# Fitting a helical minibinder to BamI

BamI, the biofilm-associated metzincin protease inhibitor of the Pseudomonas aeruginosa group, poses a problem of mixed chemistry. Its strands expose hydrophobic side chains among polar and charged ones, and the nearby loops carry acids. A binder has to cover the greasy patches while compensating polar groups for the water they lose.

Target sequence: RSAGTAFAAPAPRERVTLWQGELRSREGAQGIPEYLAQVEPALLDTLALGQVLEMSLPGRERPLQARLASTHNSAGLPVWRGGLVDGDEAESLTVVRGSLETHINVATLDGSYSIIVDNRSGKTRVIDENDIAARSDPHGDHVDAPLAELPPMPPPAQG

The binder has 65 residues, with two helices joined by a loop.

Starting sequence: MRMTREERERRRRRLIRFLREFRRAFRYRMREQREQNPGEFFEARLAIFKEQKENFKPALRKARR

Predicted complex (target, then binder):
């Protein structure tokens, strides 16, 4: 029934589906698959603490859900953090709202995903970061780098 | 409900493998060519890396115990 809610400005939804369904893939840079999705940009403008974000990810049969638990600014960019619903305490989702793109990372114990949403069009690229590991250095892993240190910054892009 | 010593060690190994693979993917993504607002792109990727690292620090410390 839609009584009451049909006549008022909608309250922020408790659960927001960013996209769903099987994602079409294409070959991206260096042979890394990119999975394509579409996000309504306005959904990213109305994020709220306690809200559950839902999305379908490649290689997973069920949509993944994360509950937003905190927000702050980092280097002037809004950042949201959440844990995965029914997930391990180390698993998380991070959203960084840039001016042109929104960056989302989903970290699970079995791997992570990098998601980039064009803020204007909502066109979305999803990368399974296990695909990067499999293609760039499948057997030369090295864990001695200090966990607290950041990787080196590449030089500013030319252009 | 407490994890056994074996469960903690298995979880620790998974966290270490994840951090290794996440760092590799981060380095790969930081090399992406960006024509518009490249500084913001790199700052956003850095913010994600920092948040993930902060999220894993407590879990990794518990797994060492």
């Amino acid at each position: 029934r839609s009584a009451g809610t049909a006549f008022a400005a909608p309250a922020p939804r408790e659960r927001v589906t960013l996209w769903q369904g099987e994602l079409r893939s294409r070959e991206g840079a260096q042979g890394i698959p990119e999975y394509l999705a579409q996000v309504e940009p306005a959904l990213l403008d109305t994020l709220a603490l306690g809200q559950v974000l839902e999305m379908s990810l490649p290689g997973r049969e069920r949509p993944l859900q994360a509950r937003l638990a905190s927000t702050h600014n980092s280097a002037g960019l809004p950042v949201w953090r959440g844990g995965l619903v029914d997930g391990d305490e180390a698993e998380s989702l991070t959203v960084v709202r840039g001016s042109l793109e929104t960056h989302i990372n989903v970290a699970t114990l079995d791997g992570s995903y990098s998601i980039i949403v064009d803020n204007r069009s909502g066109k979305t690229r999803v990368i399974d970061e296990n695909d990067i590991a499999a293609r760039s250095d499948p057997h030369g892993d090295h864990v001695d780098a200090p966990l607290a240190e950041l990787p080196p910054m590449p030089p500013p892009a030319q252009g | 409900m407490r994890m056994t010593r074996e469960e903690r060690e298995r979880r620790r190994r998974r966290l270490i493998r994840f951090l290794r693979e996440f760092r590799r993917a981060f380095r790969y993504r930081m090399r992406e060519q960006r024509e518009q607002n490249p500084g913001e792109f790199f700052e956003a990727r850095l913010a994600i890396f920092k948040e993930q690292k902060e999220n894993f620090k407590p879990a990794l410390r518990k797994a060492r115990r």

Every structure and outcome here is computed, and none is measured. Mutations always refer to the binder, and each mutant is compared with the parent sequence, the best design up to that point.

## The flanks of the two helices

Problem: What does R24K/F49Y/Q52N, spanning both helices, do?

Solution: It is predicted to be tolerated, and the parent sequence stays. Lys24 keeps target Ala133 but loses Asp137, while Tyr49 keeps target Leu150 but loses Pro151. The shorter amide at binder position 52 switches its hydrogen bond from target Ser92 to Asn105.

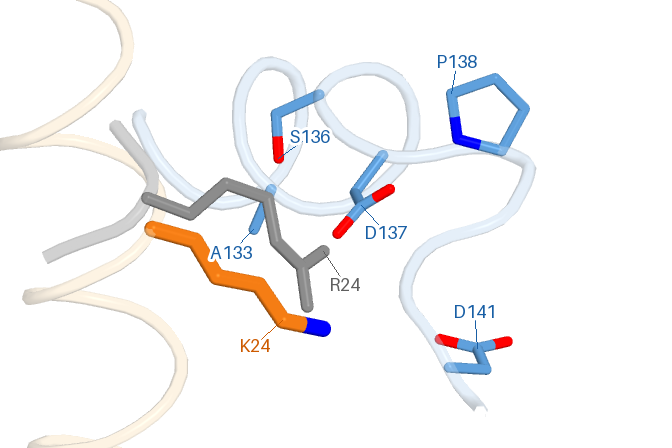
R24K, with the old side chain gray, the new one orange, and target residues including Ala133 and Asp137 blue. Here and below, any dashes link polar atoms that lie close in one sampled model; the text counts only contacts that most of the models share.

Problem: How does F18Q/L19F/R45K fare?

Solution: Predicted affinity holds steady, and the mutant is set aside. Binder Phe18 lies against target Ala107, Gly111 and Ser112, whereas glutamine hydrogen-bonds to the Thr108 backbone. Lys45 loses arginine's salt bridge to target Glu129 but bonds to His103 as well as Ser114. Phe19 only grazes target Leu147. New polar contacts may offset the lost packing.

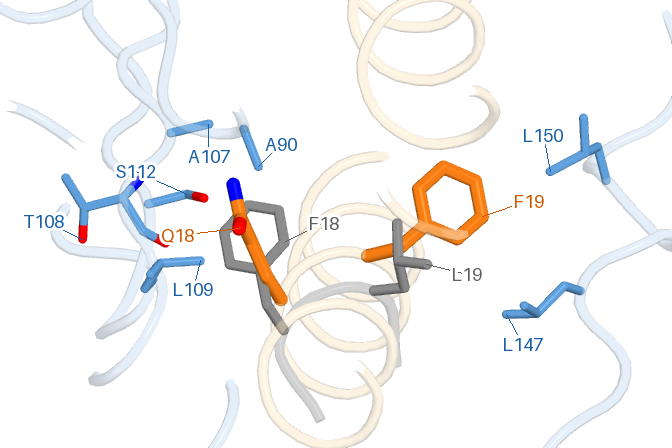
F18Q/L19F near target Ala107, Thr108 and Leu147.

Problem: What happens with F49Y alone, in helix 2?

Solution: The modelled interface is about as good as before, so phenylalanine stays. Tyrosine, with its added hydroxyl, bonds to the backbone of target Leu147 and still meets Leu150, but gives up Pro151, apparently an even trade.

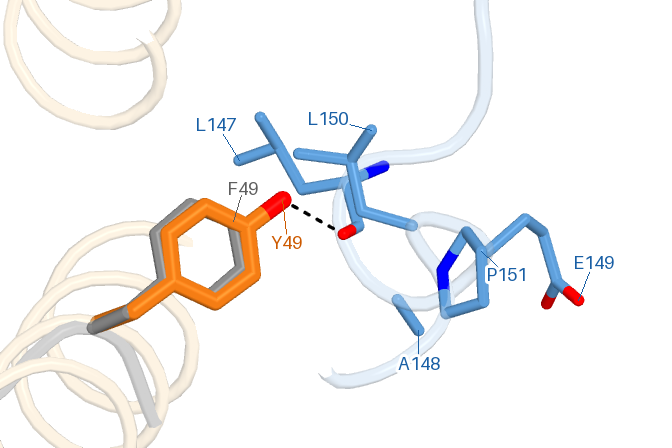
F49Y beside target Leu147, Leu150 and Pro151.

Problem: Does L46M, one turn away, matter?

Solution: Predicted affinity is essentially unchanged, and the mutation is not kept. Binder Leu46 touches target Met153, while the more flexible methionine finds no lasting partner, suggesting that this contact contributes little.

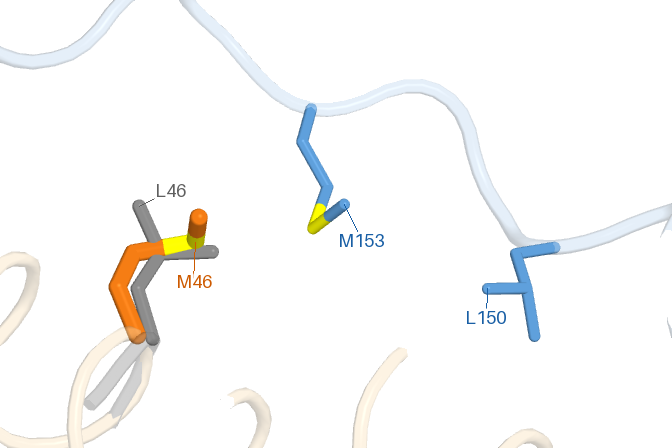
L46M with target Leu150 and Met153.

## The loop and the length of helix 2

Problem: What follows from N37F in the binder's loop?

Solution: Predicted affinity falls, so asparagine stays. Its hydrogen bond to target Ser99 gives way to phenylalanine's contacts with target Ile116 and Arg125. Binder Tyr28 also loses a bond to the backbone of target Ala29. The added nonpolar surface seems not to repay these losses.

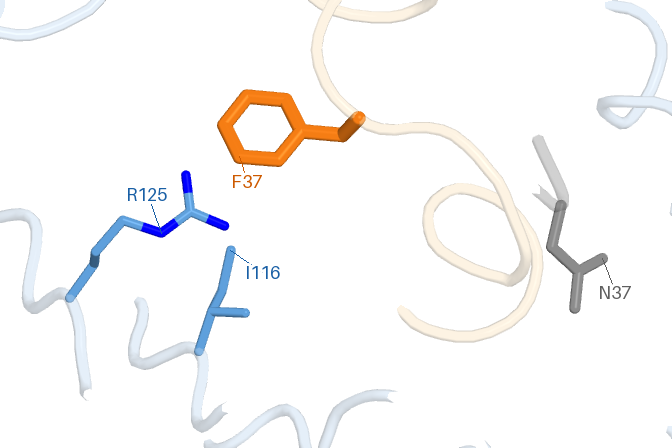
N37F near target Ile116 and Arg125, with the old binder laid onto the new pose.

Problem: How does helix 2 respond to Q52T/N55E?

Solution: The pair is predicted to be severely damaging and is dropped. In the parent sequence, Gln52 bonds to target Ser92, and Asn55 to target Arg81 and the Ala90 backbone. The mutant cannot be placed reliably, so its contacts are unknown. Threonine's short reach, or a new negative charge near the target's acidic loop, might be responsible.

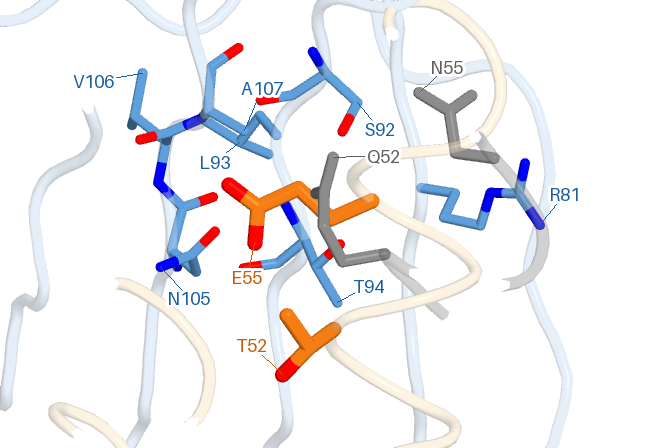
Q52T/N55E laid onto the earlier design's pose, near target Arg81, Ser92 and Asn105.

Problem: What is the effect of P38Y/L46W, two aromatic additions to helix 2?

Solution: This mutant is a poorer predicted binder and is discarded. Trp46 adds target Pro154 to the existing Met153 contact, but Tyr38 has no stable partner, and binder Glu32 loses its salt bridge to target Arg125. Neither mutation can be blamed separately.

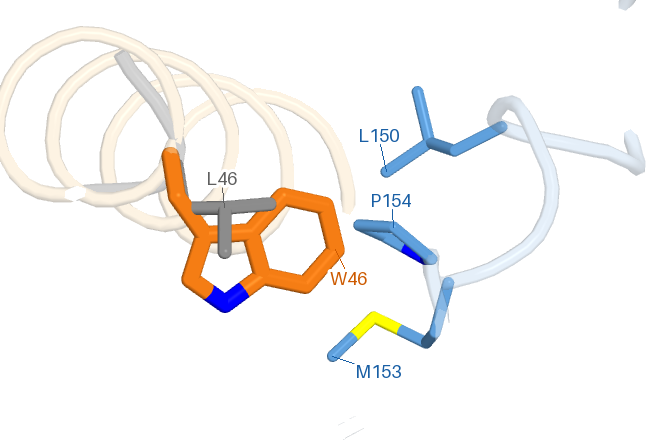
L46W beside target Leu150, Met153 and Pro154.

Problem: What does F41Q/F42L/A59Y do along the same helix?

Solution: The modelled interface deteriorates sharply, leaving the parent sequence in place. Gln41 trades ring contact with target His103 for a hydrogen bond to Glu101. Leu42 loses phenylalanine's hold on target Met153, Pro154 and Pro156. Tyr59 gains hydrogen bonds to target Glu89, which do not rescue the combination.

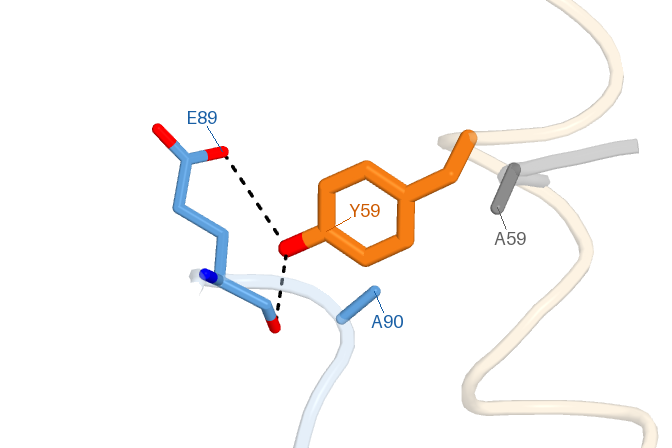
A59Y with target Glu89 and Ala90.

## Across the target's strands and neighbouring helix

Problem: How does A25V/A47I/Q52N, involving both helices, compare?

Solution: Predicted affinity rises, and this becomes the parent sequence. Binder Ala47 reaches only target Val96, whereas isoleucine also covers Ser74 and Val79. Val25 retains target Glu129 and Ile132, and Asn52 bonds to both target Ser92 and Asn105. Fuller burial of the target's valines is a plausible cause, though no mutant isolates it.

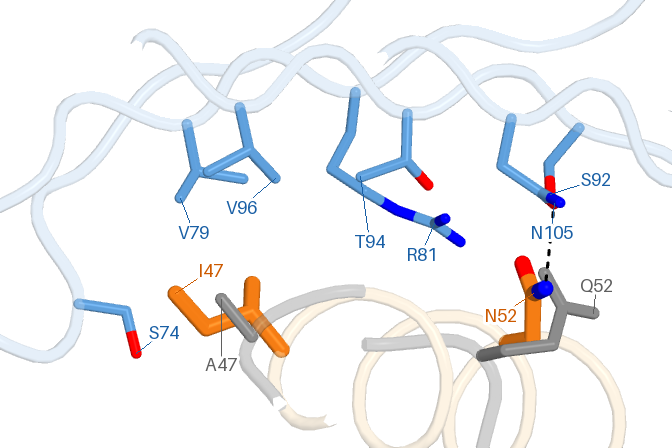
A47I/Q52N against target Ser74, Val79, Ser92, Val96 and Asn105.

Problem: What comes of E40G/R45Y/I47V in helix 2?

Solution: The mutant is a far poorer predicted binder and is dropped. Gly40 lacks the side chain that lay against target Leu77 and bonded to Ser99. Tyr45 forfeits arginine's bonds to target His103 and Ser114, and Val47 reaches only target Val96. The binder shifts, perhaps because three neighbouring supports weaken together.

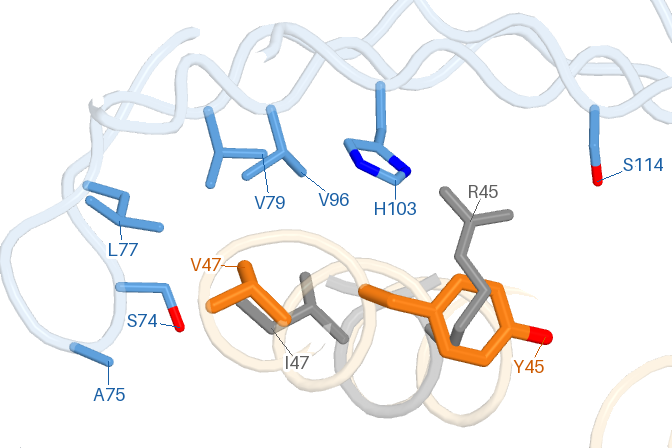
R45Y/I47V near target Val79, Val96, His103 and Ser114.

Problem: How does R14P/R27I/A44H fare?

Solution: Predicted affinity falls steeply, and nothing is kept. Pro14 loses the salt bridge to target Asp110 and may distort helix 1. His44 adds target Leu77 to alanine's Val96 and His103 contacts, but the binder moves, possibly to accommodate its bulk. Binder position 27 has no persistent contact before or after.

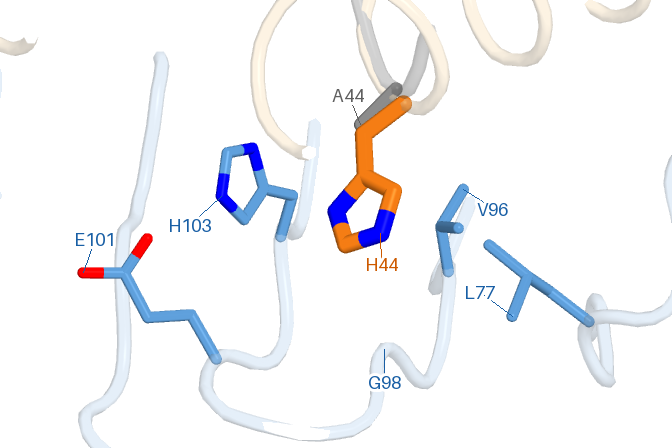
A44H among target Leu77, Val96 and His103.

Problem: What does A44S/L46Q do in the middle of helix 2?

Solution: It is predicted to be advantageous, and both mutations are carried forward. Ser44, still small, sits against target Val96 and His103 as alanine does. Binder position 46 has no regular partner as either residue, so a polar side chain may suit it. Binder Asn55 gains contact with target Ala90, but the contacts do not clearly explain the improvement.

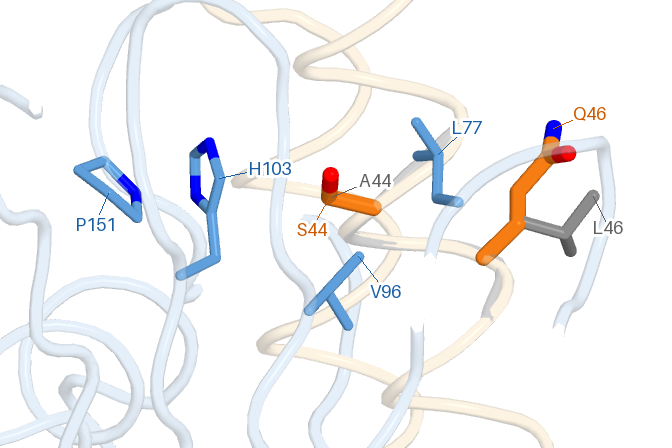
A44S/L46Q with target Leu77, Val96, His103 and Pro151.

Problem: What happens when E51Q removes a charge from helix 2?

Solution: The modelled interface improves, and Gln51 joins the parent sequence. A salt bridge to target Arg81 becomes a neutral hydrogen bond with packing preserved, while binder Asn55 loses its own bond to that arginine. An amide is generally cheaper to strip of water than a carboxylate, which may explain the gain.

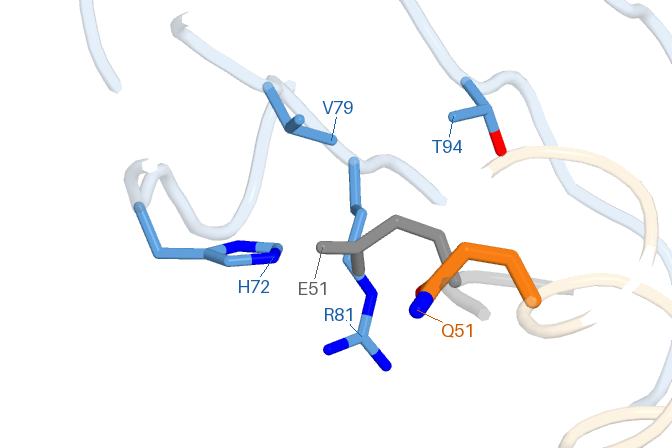
E51Q beside target His72, Val79, Arg81 and Thr94.

Problem: What is the result of V25S/R34Q/R45K, across both helices and the loop?

Solution: It is predicted to be highly damaging and is set aside. Ser25 bonds to target Glu129 but abandons Ile132 and Ala133. Gln34 loses the salt bridge to target Glu101 and bonds to Arg125 instead. Lys45 keeps only target Ser114, and the binder shifts. Lysine was tolerated in an earlier combination, so the other mutations or the changed context may matter more.

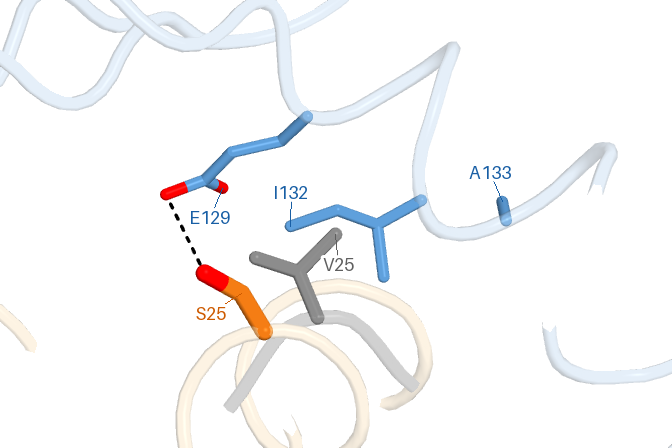
V25S facing target Glu129, Ile132 and Ala133.

Problem: What does F41Q do by itself?

Solution: Predicted affinity falls, so phenylalanine remains. Gln41 still touches target His103 and gains a bond to Glu101. However, binder Arg34 loses its salt bridge to that glutamate, and binder Asn37 its bond to target Ser99. The ring may help position the adjacent binder loop.

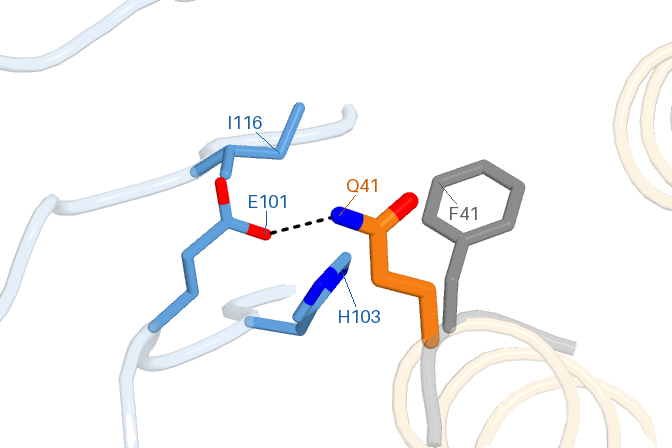
F41Q near target Glu101, His103 and Ile116.

## The target's acidic loops

Problem: Does K62R, near the binder's C-terminus, make a difference?

Solution: It is predicted to be neutral, and lysine stays. Arginine forms a salt bridge with target Glu89, which lysine only brushes. Competition from water may make such a peripheral pair worth little.

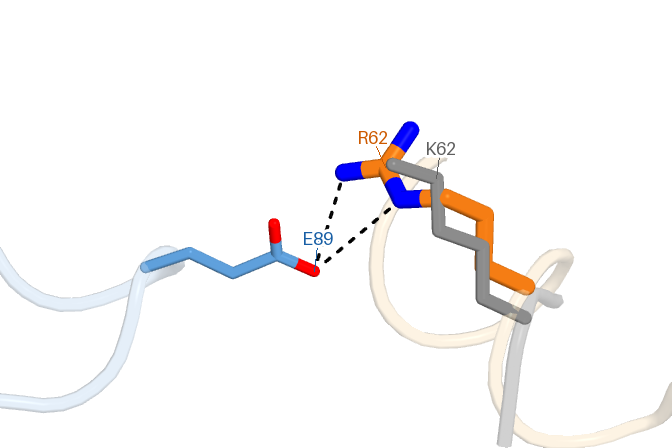
K62R with target Glu89.

Problem: How does R14H/F18Q/K53W compare with the parent sequence?

Solution: Predicted affinity is about level, and the mutant is not adopted. His14 replaces the salt bridge to target Asp110 with hydrogen bonds to that residue and the Leu109 backbone. Gln18 loses target Ala107 but bonds to the Gly111 backbone, and Trp53 gains contact with target Leu150. These exchanges appear to balance.

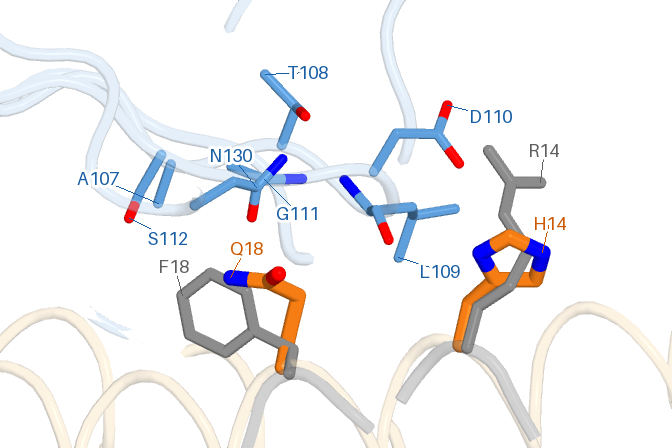
R14H/F18Q near target Ala107, Leu109, Asp110 and Gly111.

## The whole interface

The best design carries A25V/A44S/L46Q/A47I/E51Q/Q52N and is a far better predicted binder than the start, with a confidently modelled interface.

Final sequence: MRMTREERERRRRRLIRFLREFRRVFRYRMREQREQNPGEFFESRQIIFKQNKENFKPALRKARR

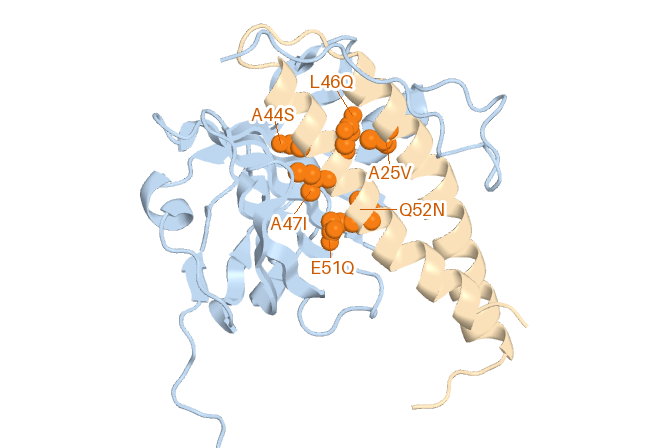
The final complex, with the target pale blue, the binder pale orange and side chains that differ from the start as orange spheres.

The predictions favor hydrophobic cover over the target's strands, with binder Ile47 and Ile48 around target Val96, Phe41 against target His103, and a small residue at position 44. Polar partners surround this patch: Glu40 and Asn37 for target Ser99, Arg45 for target His103 and Ser114, and neutral amides at 51 and 52 for target Arg81 and Asn105. On helix 1, Val25 and Tyr28 cover target Ile132. Single mutations support Asn37, Phe41 and Gln51, while the other preferences rest on combinations or contacts alone.

Binder positions 18, 49 and 62 accept the alternatives tried. The predictions argue against trading the loop's hydrogen bond at 37 for an aromatic ring, or the ring at 41 for an amide. Less certainly, because these mutations come in groups, they disfavor proline at 14, serine at 25, glycine at 40, bulky rings at 44 to 46, and threonine at 52 paired with glutamate at 55.